# A nanobody against an RNA-binding protein from a Planctomycetota bacterium

The nanobody covers a helical face of its target, an RNA-binding protein from a Planctomycetota bacterium, along with the adjoining strands and loops. This surface combines a patch of nonpolar side chains with exposed lysines and arginines. All structures and binding effects described here are inferred by computation, and none is measured.

Target sequence: MAGSNEISRRDGLTLAQAVKAAGLAETGGQGKFIIREGQIRVNGVPETKPGAQLKVGDRIAMDGEPEWIVTE

Starting nanobody: QVQLVESGGGLVQAGGSLRLSCAASGFISSTDLVAWYRQAPGKEREWVAAIVEAWGVIRYADSVKGRFTISRDNAKNTVYLQMNSLKPEDTAVYYCNVERLGPGDDSPQYWGQGTQVTVSA

This is the structural model for those sequences.
Amino acid sequence: MAGSNEISRRDGLTLAQAVKAAGLAETGGQGKFIIREGQIRVNGVPETKPGAQLKVGDRIAMDGEPEWIVTE
Amino acid sequence: QVQLVESGGGLVQAGGSLRLSCAASGFISSTDLVAWYRQAPGKEREWVAAIVEAWGVIRYADSVKGRFTISRDNAKNTVYLQMNSLKPEDTAVYYCNVERLGPGDDSPQYWGQGTQVTVSA
């Protein structure tokens, strides 16, 4: 997937929620697993806490997938 | 708990259009992931489209981009899949799916019983 992948945090958004909403995992459980393995980077740095709260401007990445950006 | 009932399937010639509906009974939150999946005979179920209203996310499988549109009508508690420019390879049983996206462990999922779409050459 390419282009302007954006996800609005509005009232709050955890990394696990974003990974699933963005389609980077097939299930919520798989999403938490790949996060805990360090396969997901936030702002270029692996984030292993599925419950990490995301901030506006955060960039979420996984190898082989388009980057997602957190918006308002 | 949520009950989901799909409708709108049928037989259509290639190039045609269909609109699938997924009527929900029970609450669907704006943070729920609402998706369509499909399963062709002898193949594994595959994801088609998804929407998460709260976070402004709408996604499509590459095979349907530009042809299918997912939408949600909160007043009618219904999700739609508008399918245009249908091809024989779109032939499948189409399923509506709702997944609760919570901060805890595995998220509960709810599935409809499916509606058959058949696209003839």

Numbering runs sequentially along each chain and follows no antibody scheme. Each variant is built on, and compared with, the current lead, which is initially the starting nanobody.

## CDR2 and the target's helical face

The first replacement is G56R in CDR2, where the glycine only grazes target E6. This variant is expected to be a stronger binder and becomes the current lead. The arginine lies against S8 on a target strand, probably adding contact that a residue without a side chain cannot supply.

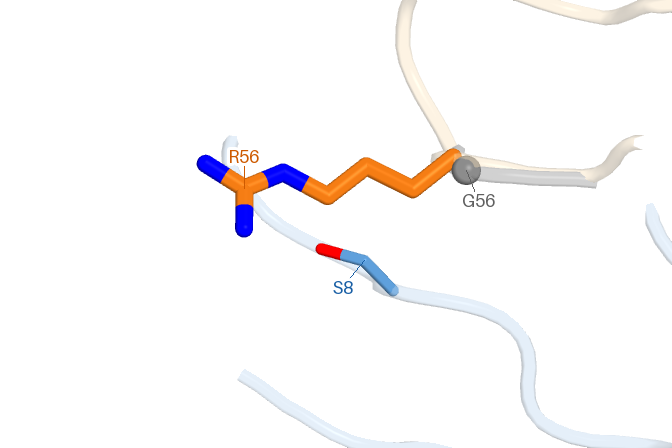
G56R beside target S8, with the old residue in gray, the new one in orange and target residues in blue. Each close-up shows one of several predicted models, with close polar atoms joined by dashes; only those that persist from model to model count as bonds in the text.

The next variant combines L33E in CDR1 with L101I and S107G in CDR3. Both leucines rest on target K20, L101 also makes a backbone hydrogen bond to target Q17, and S107 brushes target G28. A much weaker binder is expected. E33 forms a salt bridge with K20, and I101 contacts Q17 and K20 without the hydrogen bond, while G107 has no steady partner. Binder I58 and D106 gain contacts, but the hydrogen bonds from binder E99 to target G28 and binder G104 to target K32 disappear, suggesting that CDR3 is unsettled.

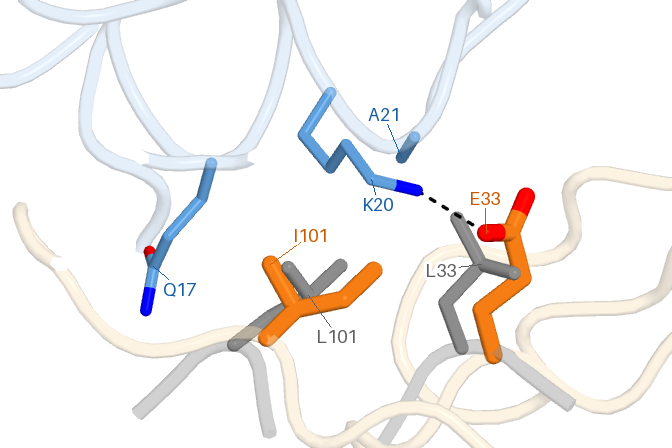
L101I and L33E with target Q17, K20 and A21.

L101I is then made alone, changing the leucine that meets target Q17 and K20. It too is expected to give a much weaker binder. Isoleucine touches both residues but loses the backbone bond to Q17, and a new bond from binder R59 to the backbone of target A22 does not compensate. Branching next to the backbone may constrain the loop unfavorably in this setting.

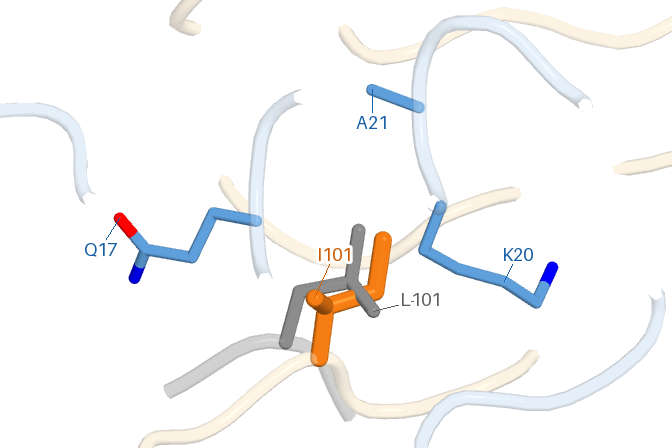
L101I with target Q17, K20 and A21.

V57Y replaces a CDR2 valine nestled among target I7, A21 and W68. The variant is expected to bind far more weakly, and it cannot be placed reliably on the target. The tyrosine ring is probably too large for this nonpolar niche.

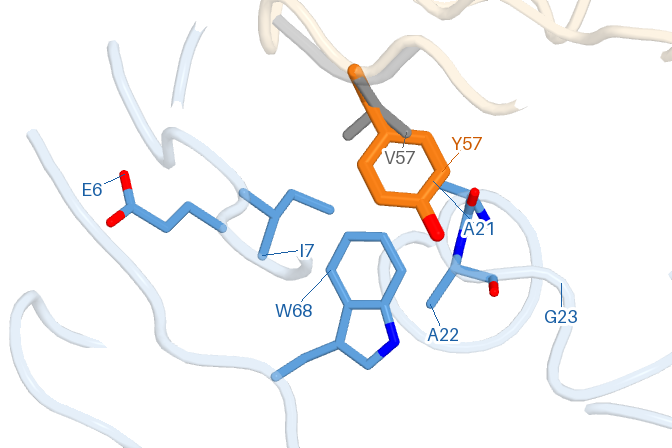
V57Y, superimposed on the earlier design's pose, near target I7, A21, A22 and W68.

L33I alters the shape of the leucine lying against target K20. The expectation is again a much weaker binder. Isoleucine still reaches K20, but binder L101 loses its backbone bond to target Q17, so a small change in CDR1 may displace the neighboring CDR3.

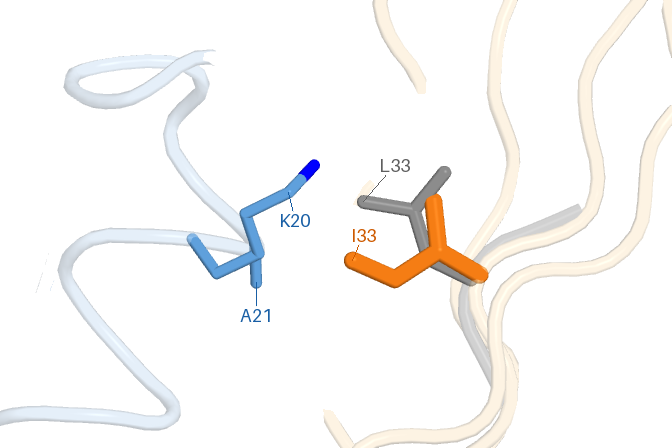
L33I with target K20 and A21.

## CDR3 and the tip of CDR2

E99D, P103A and S107L are introduced together in CDR3. E99 forms a salt bridge with target K20 and a hydrogen bond to the backbone of target G28, P103 has no steady contact, and S107 skims G28. This combination is expected to be a much weaker binder. D99 keeps the salt bridge but not the G28 bond, perhaps because aspartate is too short to serve both. A103 just reaches target Q17, L107 finds no partner, and binder L101 gains contact with target A21. The effects of the replacements cannot be separated.

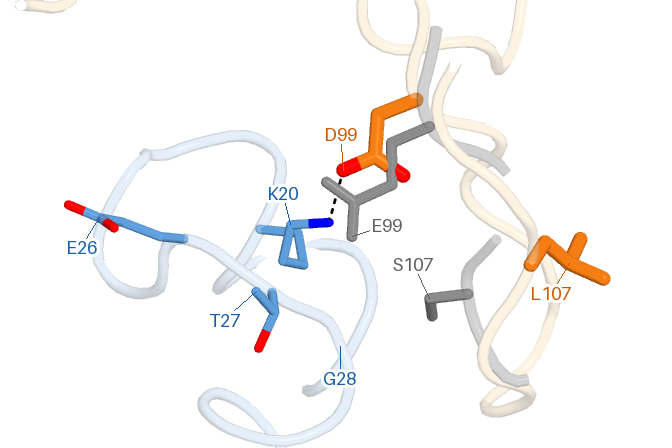
E99D and S107L near target K20, E26, T27 and G28.

Another variant carries A54I, W55F and Q109D. A54 lightly touches target S8 and R10, and Q109 target T27. W55 spreads across target I7, S8, L13, Q17 and A21, pairs its backbone with S8 and hydrogen bonds to the backbone of G12. Much weaker binding is expected. F55 keeps I7, L13, Q17 and the backbone pairing but lacks the ring NH to bond to G12. I54 meets target D11, and D109 makes no lasting contact. The lost bond, or a nonpolar group beside an aspartate, may contribute.

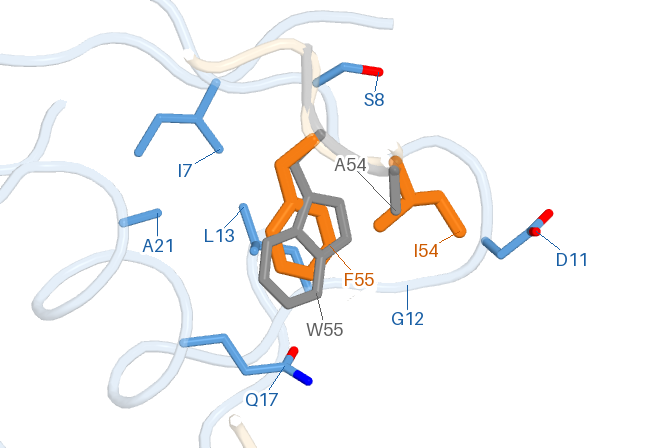
W55F and A54I with target I7, S8, D11, G12, L13 and Q17.

L33E, W55F and S107G return, now with D106G. In the lead, L33 rests on target K20, W55 covers the patch around target I7 and L13, and D106 and S107 graze target K32 and G28, respectively. The result is expected to be a stronger binder, and all four replacements enter the current lead.

E33 forms a salt bridge with K20, F55 retains the nonpolar patch and S8 pairing, G106 brushes G28, and G107 stays free. Binder P103 gains a backbone bond to target T14, and binder D105 settles against K32. Against this, binder G104 loses its K32 bond, and binder R59 sits near the like-charged K20. Better charge pairing and a more flexible CDR3 are plausible causes, though none is isolated. Three of these replacements appeared in variants predicted to be weaker, so context evidently matters.

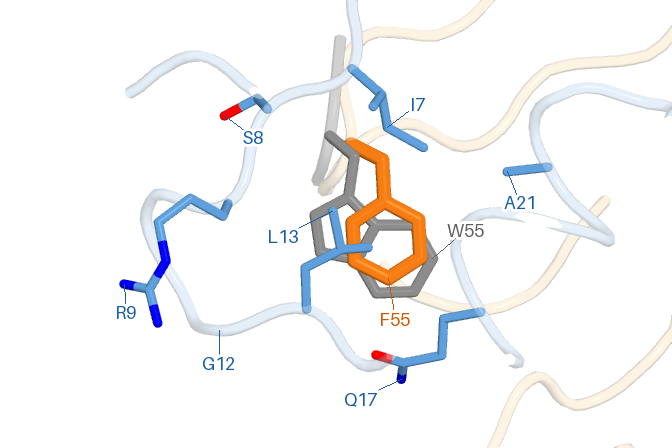
W55F with target I7, S8, L13, Q17 and A21.

L101I is made on this new lead, whose leucine still contacts target K20 and bonds to target Q17. A weaker binder is expected, though the penalty is smaller than before. Isoleucine again touches both residues without the backbone bond, which probably accounts for the cost.

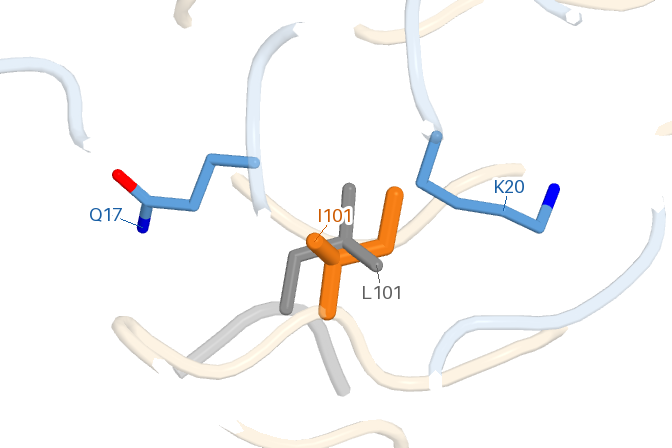
L101I beside target Q17 and K20.

V52N changes a CDR2 valine that sits against target A21. This variant is expected to be a far weaker binder. Asparagine scarcely reaches A21, and binder P103 loses its bond to target T14. A polar amide is likely a poor partner for alanine's methyl group.

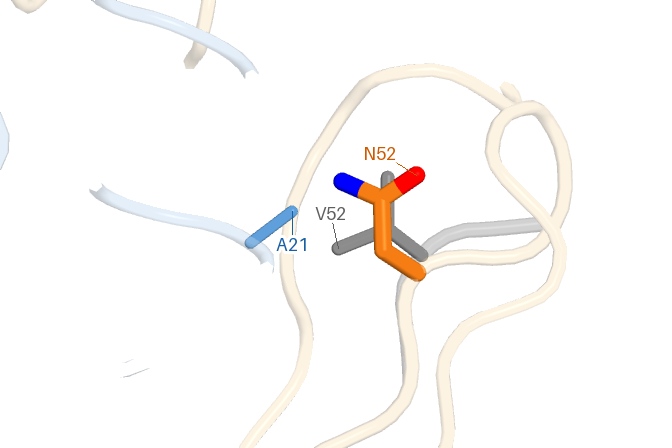
V52N beside target A21.

## CDR3 and the target's lysines

R59S, P103Y and D105Y are combined. R59 lies near target K20, bonds to the backbone of target A21 and rests on A22 and W68. P103 bonds through its backbone to target T14, and D105 forms a salt bridge with target K32. The variant is expected to bind much more weakly, and no dependable pose emerges. Removing polar anchors on both loops while adding bulky rings may be too disruptive, but the individual contributions are unknown.

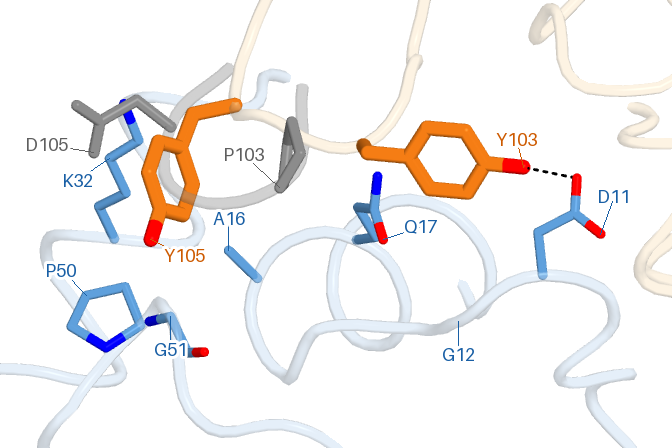
D105Y and P103Y near target A16, Q17, K32, P50 and G51.

The following variant carries E33L, E99M, G102I and G104L. Both glutamates form salt bridges with target K20, and E99 also contacts target T27 and bonds to G28. G102 skims target T14 and Q17, and G104 skims target A16, P50 and G51. Together these are expected to make a much weaker binder. M99 lies along K20, L33 and I102 make only glancing contacts, and L104 meets T14 and G51. Binder P103 loses its T14 bond. Although binder R59 no longer crowds K20, that lysine has no acidic partner left, which probably outweighs the added nonpolar contact.

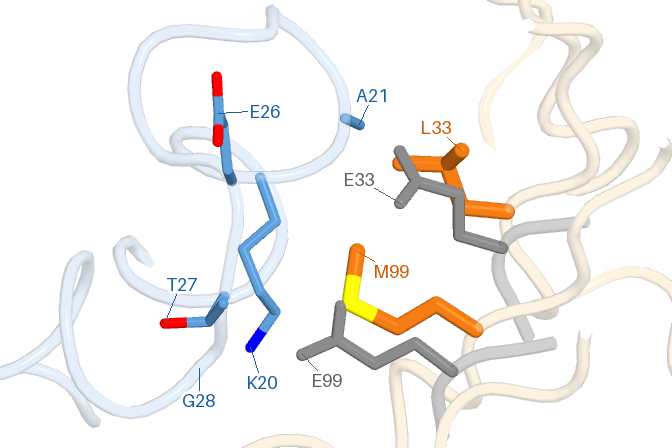
E99M and E33L with target K20, A21, E26, T27 and G28.

R100D, L101I and P108Y come next. Neither R100 nor P108 has a steady target contact, while L101 touches target K20 and bonds to target Q17. This variant is expected to be a stronger binder and takes over as the current lead.

D100 and Y108 also stay clear of the target, and I101 contacts Q17 and K20 without the bond. Binder E33 gains close contact with K20, and binder P103 trades its T14 hydrogen bond for a seat against target T14 and P50. Binder D105 leaves target K32 and pairs with target R36. Since L101I alone is unfavorable, the other replacements may reshape the loop or improve its charge match to this basic surface. The contacts do not settle the cause.

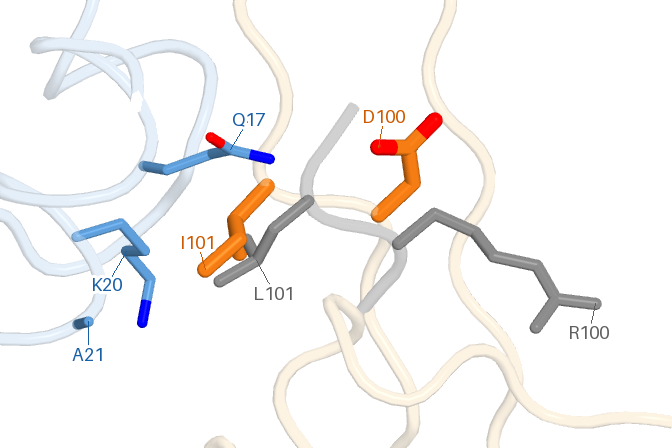
L101I and R100D with target Q17, K20 and A21.

## The nonpolar patch and the interface rim

V57A shortens the valine that contacts target I7, A21 and W68. The expected outcome is a weaker binder. Alanine keeps only a faint contact with A21, and binder E99 loses its salt bridge with target K20. The niche is probably underfilled.

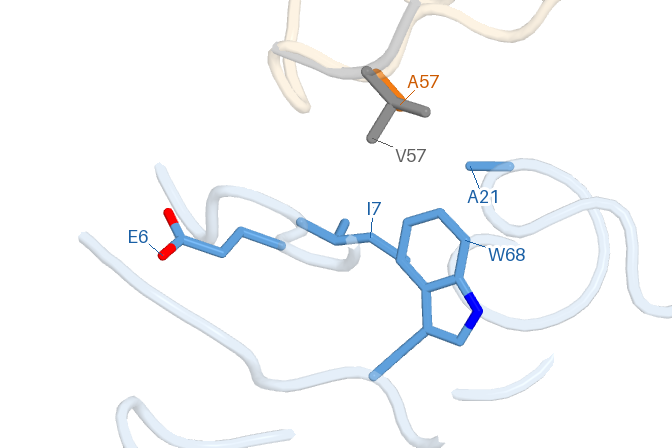
V57A with target I7, A21 and W68.

V57F is joined by E99D and G104D. V57 occupies that same niche, E99 links target K20 and G28, and the G104 backbone bonds to target K32 in this lead. Far weaker binding is expected, and the complex cannot be modelled with confidence. The result echoes V57Y and the earlier variant containing E99D, but no single replacement can be blamed.

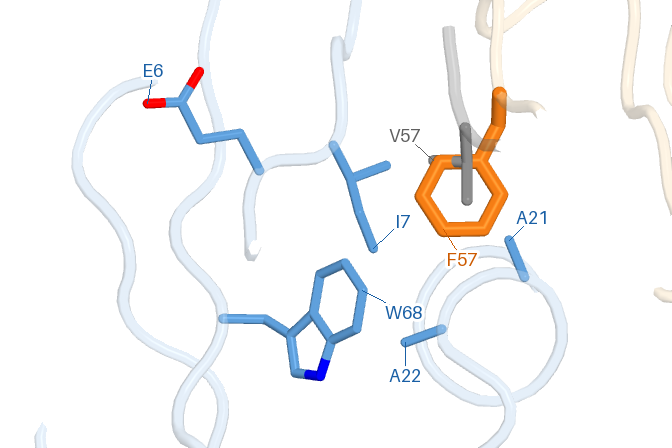
V57F near target I7, A21, A22 and W68.

F55T, R56N and G104D form another variant. F55 covers target I7, L13 and Q17 and pairs with the S8 backbone. R56 rests on S8 near the like-charged target R10, and G104 bonds to target K32. This design is expected to be a much weaker binder, with no reliable placement. Threonine likely covers too little of the nonpolar patch, and aspartate may not suit the turn that glycine adopts.

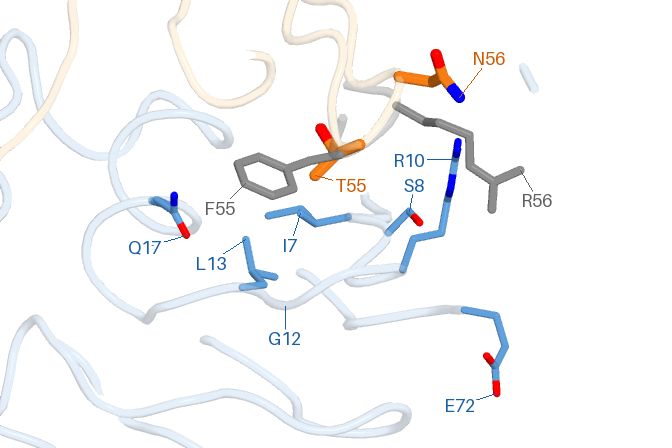
F55T and R56N, superimposed on the earlier design's pose, near target I7, S8, R10, L13 and Q17.

E33A, R56G, P103V and D105S are made together. E33 and D105 form salt bridges with target K20 and R36, respectively, R56 lies on target S8, and P103 sits against target T14, P50 and G51. A much weaker binder is expected here as well, and its position on the target is unresolved. Losing both charge pairs and the S8 contact probably leaves too little to hold it.

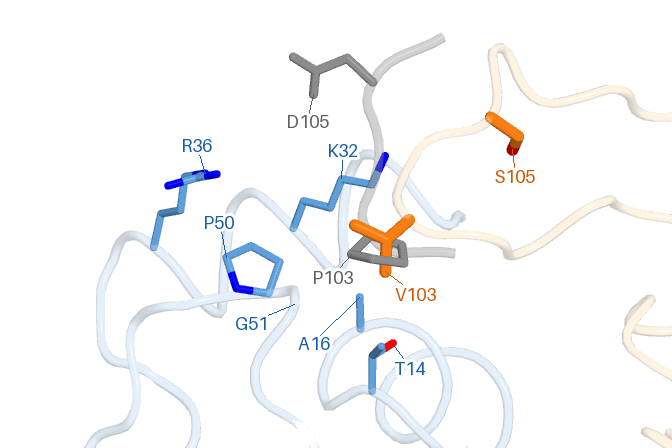
P103V and D105S near target T14, K32, R36, P50 and G51.

## What the target wants from a binder

The best design carries L33E, W55F, G56R, R100D, L101I, D106G, S107G and P108Y. It is expected to be a much stronger binder than the starting nanobody, and its interface is predicted with confidence.

Final nanobody: QVQLVESGGGLVQAGGSLRLSCAASGFISSTDEVAWYRQAPGKEREWVAAIVEAFRVIRYADSVKGRFTISRDNAKNTVYLQMNSLKPEDTAVYYCNVEDIGPGDGGYQYWGQGTQVTVSA

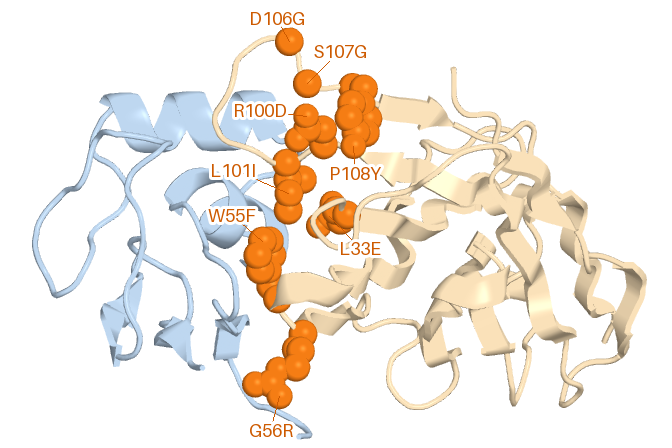
The final complex, with the target in pale blue, the binder in pale orange and side chains that differ from the start as orange spheres.

The predictions favor acidic partners for target K20 at binder positions 33 and 99, with glutamate at 99 also reaching the backbone of target G28. In CDR2, they favor an aromatic residue at 55 over target I7, L13 and Q17, and valines at 52 and 57 against target A21, with V57 also meeting I7 and W68. Arginine at 56 adds contact with target S8, and binder R59 ties the A21 backbone to the surface at target A22 and W68.

In CDR3, the favored arrangement places binder P103 against target T14, P50 and G51, bonds the backbone of binder G104 to target K32, and pairs binder D105 with target R36. Leucine at 101 is preferred to isoleucine when that position alone changes, and isoleucine appears in an improved design only alongside D100 and Y108.

The predictions argue against an aromatic ring or alanine at 57, asparagine at 52, isoleucine at 33, and combinations that strip away the acidic partners of the target's basic residues.